Q: The target is the Sle1_052 protein from Streptomyces: MTMNSYEDGYTDGELAAITHLPSRRVHARAAMADQYDFLYAQGLIDGYLHAIAVNAALTDKQRTT

The starting minibinder is: SRRAAARRHFRSMFRSLLPAVLSPDFDPREVLRSLSAALAGPDLLPAFTARELNQVLEVARLLREATTPAGRDRARRRIRSVLAE

The two are predicted to dock like this:
Amino acid sequence: MTMNSYEDGYTDGELAAITHLPSRRVHARAAMADQYDFLYAQGLIDGYLHAIAVNAALTDKQRTT
Amino acid sequence: SRRAAARRHFRSMFRSLLPAVLSPDFDPREVLRSLSAALAGPDLLPAFTARELNQVLEVARLLREATTPAGRDRARRRIRSVLAE
Repeated sequence: MTMNSYEDGYTDGELAAITHLPSRRVHARAAMADQYDFLYAQGLIDGYLHAIAVNAALTDKQRTT
Repeated sequence: SRRAAARRHFRSMFRSLLPAVLSPDFDPREVLRSLSAALAGPDLLPAFTARELNQVLEVARLLREATTPAGRDRARRRIRSVLAE
């Protein structure tokens, strides 16, 4: 198995964050995927969290007042 | 406030990780699933800081790599370091 599954999950996770899927739904989807593709599930969680972290960093830059 | 709740939840998640990693029955897949469940539950992720989110990502990576005693030690030390802040 190549690392393509992780990258596919990661991309899907980033998209889920961009489209504002709630955390509960993303993690439920990851739990379902874990039954057949552990790397996809891990990528999905990582991409989702990374996109949220990027947004949080942008928000931190904007809070100087 | 939601920000204060997020701080408490972040620390609570990390406080629970340490005994899981120290357990003789340590299973990194189960620990990662528990971490994911904790992140999903209270809808507090938008109130986490970027630093907190990056610390979660780093520890998740260390847990995925915790297949050896040395890897398990690295995860344990990082979790303790986060809690000490």

A: All structures and binding effects discussed here are computed predictions, not laboratory measurements.

Q: The first design makes S36N in the binder's second helix. The starting binder has no reliable placement on the target, so S36 has no contacts to assign. Does the binder hold on any differently?

A: Yes, it is predicted to hold on far better, and this design becomes the parent. N36 hydrogen-bonds to target Q42 and rests against target I45. The longer amide side chain may supply an anchor that this early interface lacks.

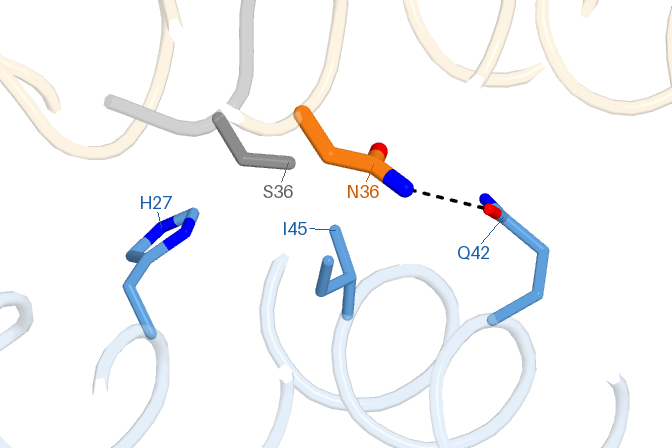
S36N is shown with target H27, Q42 and I45, with the old side chain gray, the new one orange and target residues blue. Here and below, any dashes link polar atoms that lie close in one sampled model; the text counts only contacts that most of the models share.

Q: N36A removes that amide from beside target Q42 and I45. Is it a favourable change?

A: No, it is predicted to be strongly unfavourable, so the parent keeps N36. Alanine only grazes target H27 and I45, and binder L45 loses contact with target I52. At this stage, the interface seems to depend on the hydrogen bond to Q42.

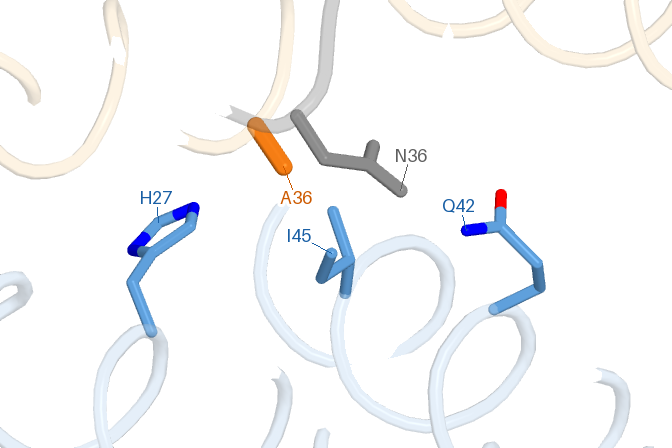
N36A is shown with target H27, Q42 and I45.

Q: Next come E30Q in helix 2 and A60R in helix 3. E30 has no lasting target contact, while A60 just brushes target Q42 and D46. How does engagement change?

A: It strengthens in the model, and both changes enter the parent. R60 forms a salt bridge with target D46, lies against I45 and hydrogen-bonds to Q42, including its backbone. Binder N36 gives up its own bond to Q42. Since Q30 makes no stable contact, arginine is the likelier contributor, though it is not tested alone.

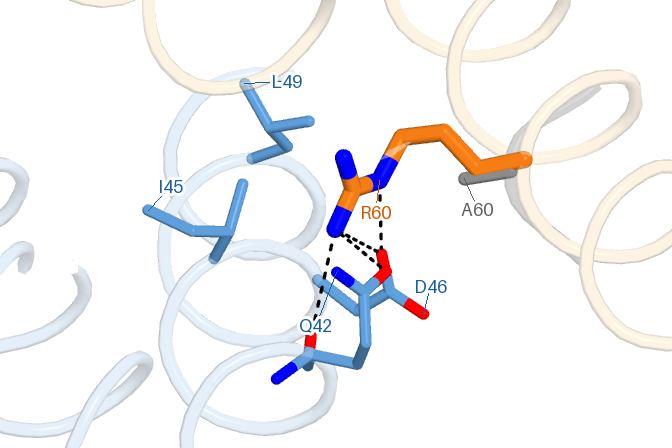
A60R is shown with target Q42, I45, D46 and L49.

Q: In the parent, R33 forms a salt bridge with target D34, and loop residue L45 sits against target Y48 and L49. R64, in helix 3, hydrogen-bonds to target Y6, touches Q42 and pairs with D46. How would you categorise R33H, L45M and R64F together?

A: Strongly affinity-reducing, by prediction, so the parent stays. M45 keeps leucine's partners, and F64 lies against target F38, L39 and Q42, but H33 loses its hold on the target. Giving up both salt bridges is a plausible cause, though the changes cannot be separated.

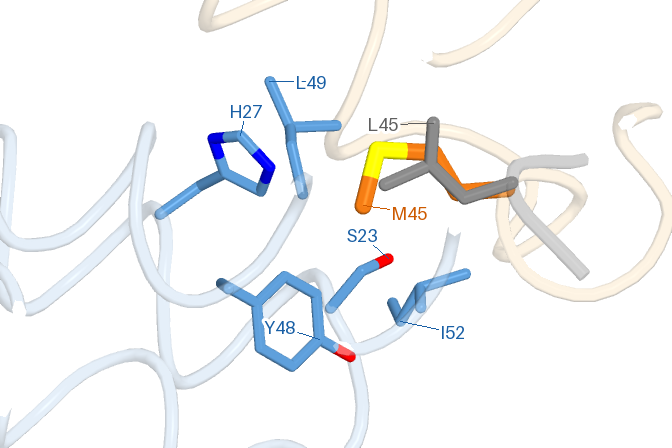
L45M is shown with target S23, H27, Y48, L49 and I52.

Q: R33L and R64E replace the same partners of target D34 and D46, while D43P alters a loop residue that skims target S23. Does the binder hold on differently?

A: Yes, its predicted hold is far weaker, and none of these is kept. L33 touches target D34 without pairing charges, and P43 has no stable contact. E64 puts a negative charge near target D46, which probably adds repulsion to the cost of the lost salt bridges.

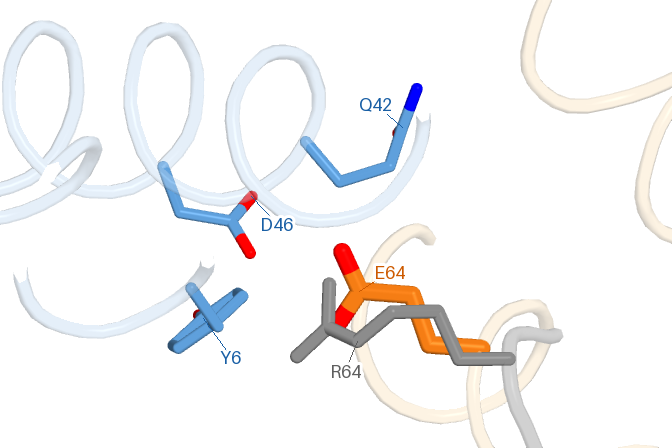
R64E is shown with target Y6, Q42 and D46.

Q: Binder R29 rests on target F38, A40 on target H27, and L45 on target Y48 and L49. Is combining R29M, A40S and L45Q favourable?

A: No, it is computed to be unfavourable, and the parent stands. M29 and S40 keep the same partners. Q45 hydrogen-bonds to target H27 and still touches L49 but leaves Y48, while binder D43 gains a hydrogen bond to target S23. The new polar bonds may not repay the loss of leucine from a hydrophobic patch.

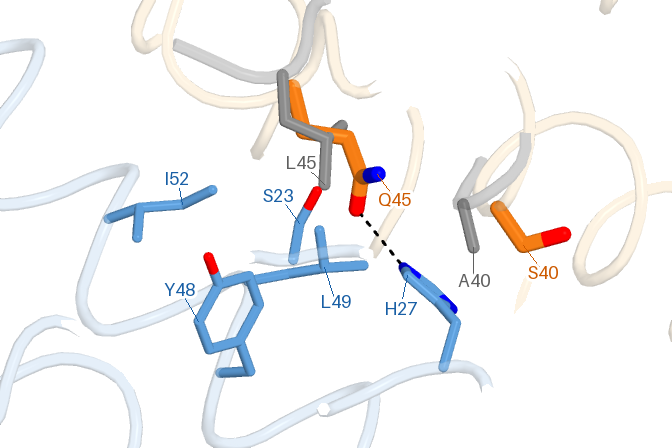
L45Q and A40S are shown with target S23, H27, Y48, L49 and I52.

Q: How do D25R and N36S affect engagement? Binder D25 is a loop residue with no stable contact, and N36 now only grazes target H27, Q42 and I45.

A: Predicted engagement is about the same, so the parent is retained. S36 brushes target H27 and I45. Binder L39 gains a backbone hydrogen bond to target S23, while L32 loses contact with target Q42 and R64 its bond to target Y6. Asparagine seems dispensable now that R60 holds Q42.

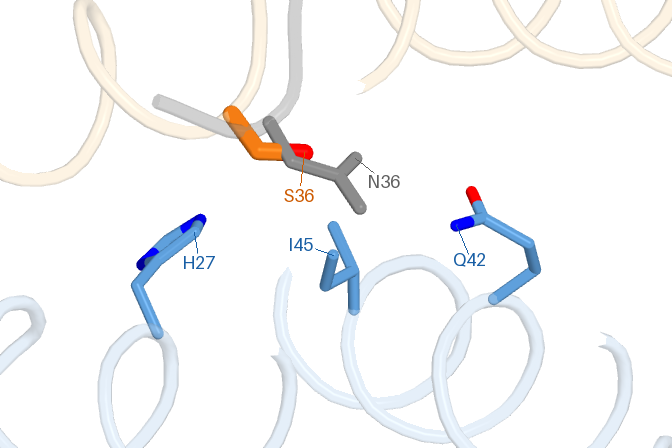
N36S is shown with target H27, Q42 and I45.

Q: Categorise S34E, L57I and A70E. Of the old residues, only L57 in helix 3 has lasting contacts, with target D46, L49 and H50.

A: Affinity-reducing in the prediction, and not carried forward. Neither glutamate engages the target. I57 keeps target L49 and H50 but loses D46, and binder R64 trades its hydrogen bond to target Y6 for contact with F38. Isoleucine branches closer to the backbone and may fit here less well.

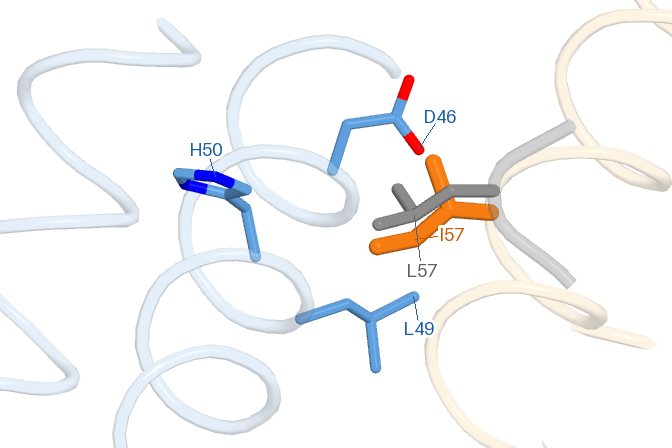
L57I is shown with target D46, L49 and H50.

Q: Now take M13I, N36A and A40S. M13, in helix 1, makes no stable contact, N36 lightly touches target H27, Q42 and I45, and A40 rests on H27. Does the hold differ?

A: Yes, the binder is predicted to hold on better, and this becomes the parent. A36 sits against target I45 and makes a backbone hydrogen bond to H27. S40 stays on H27, I13 has no lasting contact, and R64 leaves target Q42. N36A is costly in the earlier setting, but with R60 bonding to Q42, a small residue may let helix 2 settle closer. No single change can take the credit.

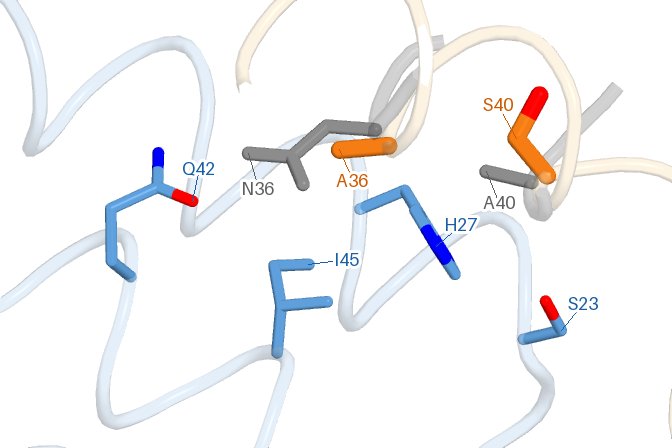
N36A and A40S are shown with target S23, H27, Q42 and I45.

Q: Is L57N alone favourable? It replaces the leucine lying against target D46, L49 and H50.

A: No, the prediction is strongly unfavourable, and leucine stays. N57 only skims target L49, H50 and A53, and binder A36 loses its backbone bond to target H27. A small polar amide probably cannot replace leucine's hydrophobic packing.

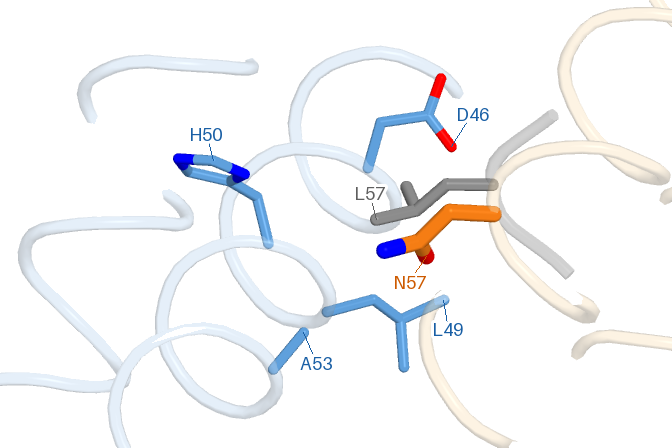
L57N is shown with target D46, L49, H50 and A53.

Q: In helix 3, N54 grazes target A53, while R60 engages target Q42, I45 and D46. What do N54L and R60N do to engagement?

A: They leave it about the same in the model, and the parent is unchanged. N60 makes just a hydrogen bond to target D46. However, L54 settles against target A53, binder V56 against target L49, and R64 against target Q42. That extra packing may offset the loss of arginine.

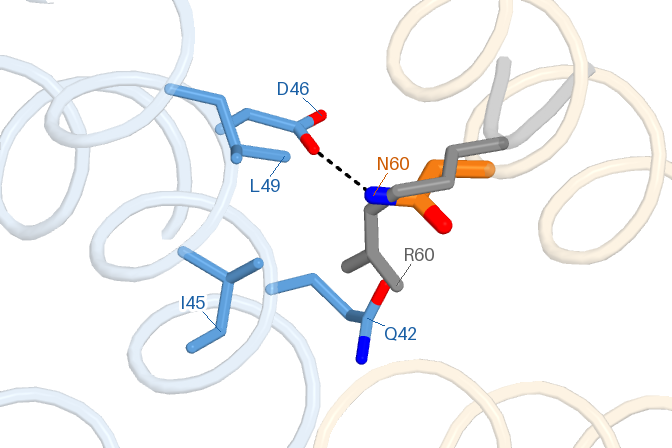
R60N is shown with target Q42, I45, D46 and L49.

Q: How would you classify R29K with R64M? R29 lies on target F38, and R64 bonds with target Y6 and D46.

A: Affinity-neutral, as computed, and neither is adopted. K29 still lies on F38, and M64 rests against target Y6 and Q42. The salt bridge from R64 thus appears replaceable, which hints that losing R33 matters in the designs that change both arginines.

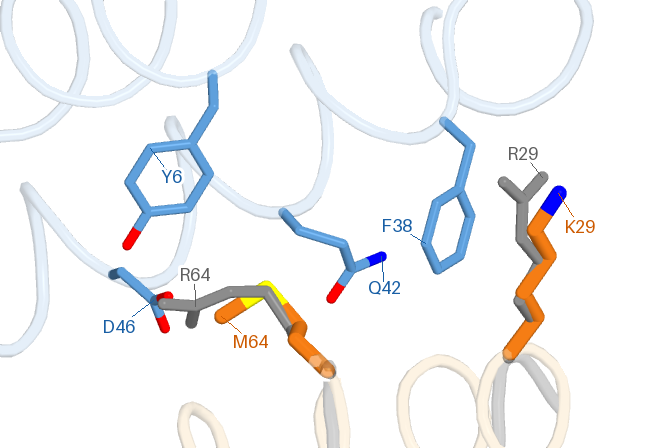
R64M and R29K are shown with target Y6, F38, Q42 and D46.

Q: With R60S alone, shortening the side chain that spans target Q42, I45 and D46, does the binder hold on differently?

A: Yes, it is predicted to lose much of its hold, so R60 remains. S60 hydrogen-bonds to target D46, and binder V56 gains contact with target L49, but arginine's other interactions disappear. Asparagine also bonds to D46 yet fares better, perhaps through its greater size or the accompanying N54L.

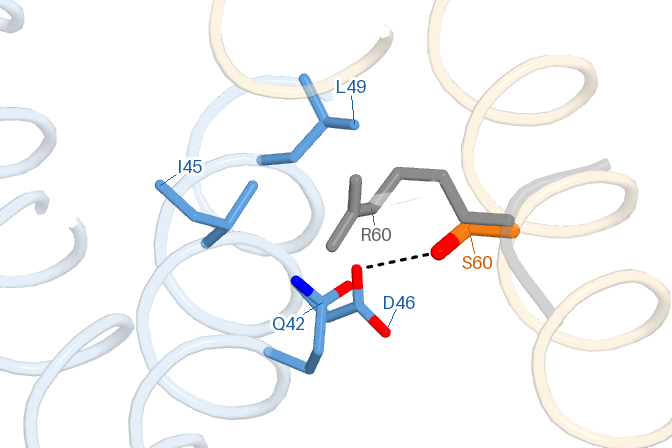
R60S is shown with target Q42, I45, D46 and L49.

Q: F14L in helix 1 and R61K in helix 3 alter residues without lasting target contacts. Are they favourable?

A: They are predicted to be neither favourable nor harmful, and the parent stays. Neither new residue engages the target, although binder R64 loses its hydrogen bond to target Y6. These conservative changes outside the contact surface seem to be tolerated.

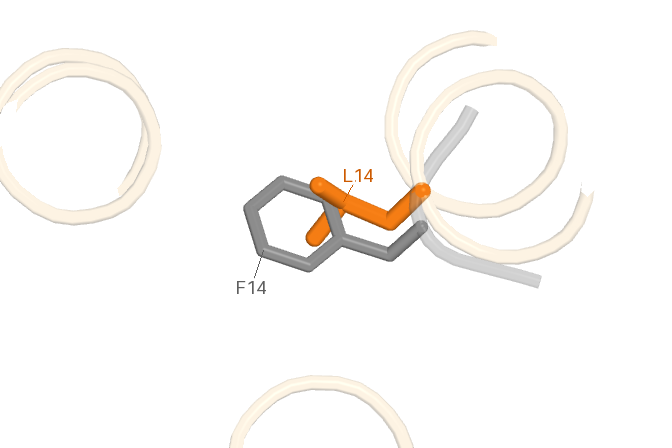
F14L is shown with no target residue near enough to draw.

Q: How does L57V, at the leucine touching target D46, L49 and H50, change engagement?

A: It weakens the modelled engagement and is not kept. V57 retains only target L49. Valine is hydrophobic too, but is probably too short to cover the whole patch.

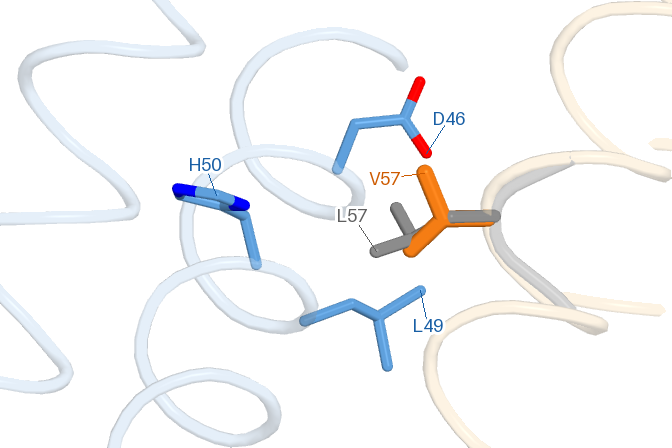
L57V is shown with target D46, L49 and H50.

Q: Categorise S40A with L57R. S40 rests on target H27, and L57 on that same patch.

A: Affinity-reducing by prediction, so the parent stands. A40 still touches target H27, but binder A36 loses its backbone bond there. R57 lies against target L49 and H50 without forming a salt bridge to D46, so it may bring a charge into the interface with nothing to compensate.

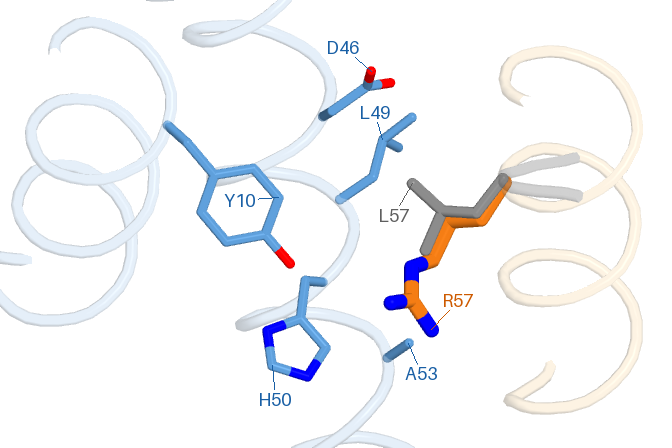
L57R is shown with target Y10, D46, L49, H50 and A53.

Q: Suppose we combine S34R, S40A and L57I. S34 has no stable contact, S40 meets target H27, and L57 meets target D46, L49 and H50. Is the hold any different?

A: Yes, the predicted hold weakens, and the parent is retained. R34 finds no steady partner, A40 stays on target H27, and I57 keeps only target L49. Both designs containing L57I lose ground, which points to side-chain shape, although neither isolates it.

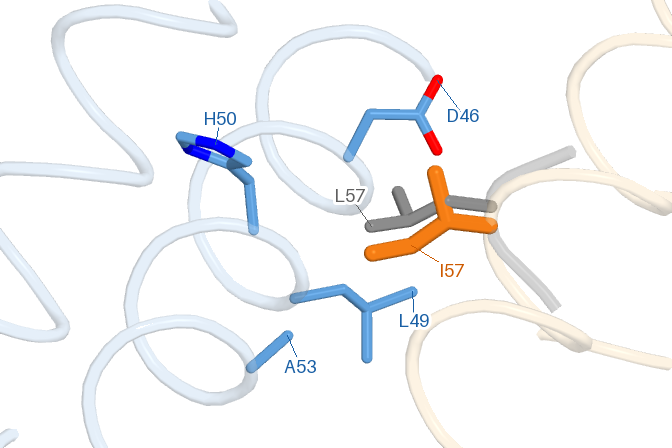
L57I is shown with target D46, L49, H50 and A53.

Q: Is R3Q with S40Q favourable? R3, in helix 1, has no lasting contact, and S40 lies against target H27.

A: The pair is neutral in the model and is not adopted. Q3 stays free of stable contacts, and Q40 still meets H27. Binder position 40 seems to have room for a longer side chain.

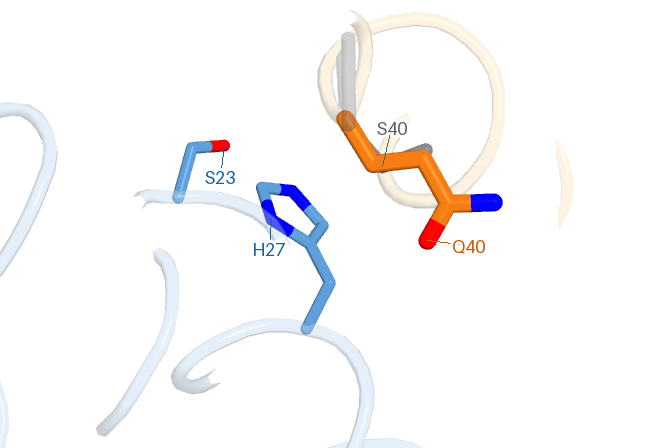
S40Q is shown with target S23 and H27.

Q: What does L57R by itself do to engagement, in place of leucine's contacts with target D46, L49 and H50?

A: It weakens predicted engagement, so L57 stays. R57 again touches target L49 and H50 but not D46. Arginine apparently fits less well than leucine, which could explain its earlier result without any cost from S40A.

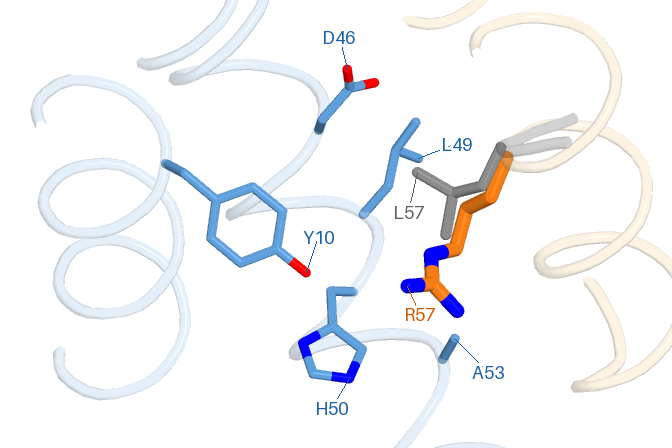
L57R is shown with target Y10, D46, L49, H50 and A53.

Q: Which design is best overall?

A: The current parent, which carries M13I, E30Q, S36A, A40S and A60R relative to the start. It has a confidently modelled interface and is predicted to bind far better than the starting design.

Its sequence is: SRRAAARRHFRSIFRSLLPAVLSPDFDPRQVLRSLAAALSGPDLLPAFTARELNQVLEVRRLLREATTPAGRDRARRRIRSVLAE

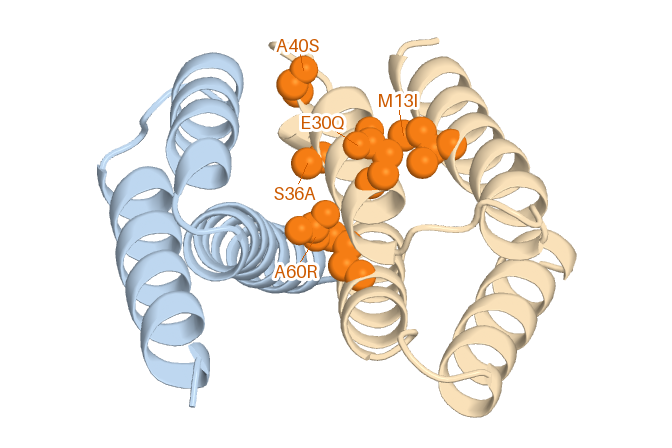
The whole final complex is shown with the target pale blue, the binder pale orange and side chains that differ from the start as orange spheres.

Q: What does this target want from a binder?

A: The predictions favour hydrophobic packing flanked by salt bridges. On binder helix 3, position 57 prefers leucine against target D46, L49 and H50. Position 60 favours arginine, which reaches target Q42, I45 and D46 together. Position 64, beside target Y6, accepts arginine or methionine. Binder A50 and L53, never varied, extend the packing over target I52, A53, A56 and A57.

On helix 2, the models favour R33 opposite target D34 and a long side chain such as arginine or lysine at 29 against target F38. Position 36 can be small once R60 is present, and position 40, beside target H27, is fairly tolerant. In the following loop, L45 covers target Y48, L49 and I52.

The predictions argue most directly against shorter, polar or charged replacements for L57, and against serine at 60. With less certainty, because the changes come in groups, they also disfavour isoleucine at 57, losing R33, glutamine at 45 and an acidic residue at 64 near target D46.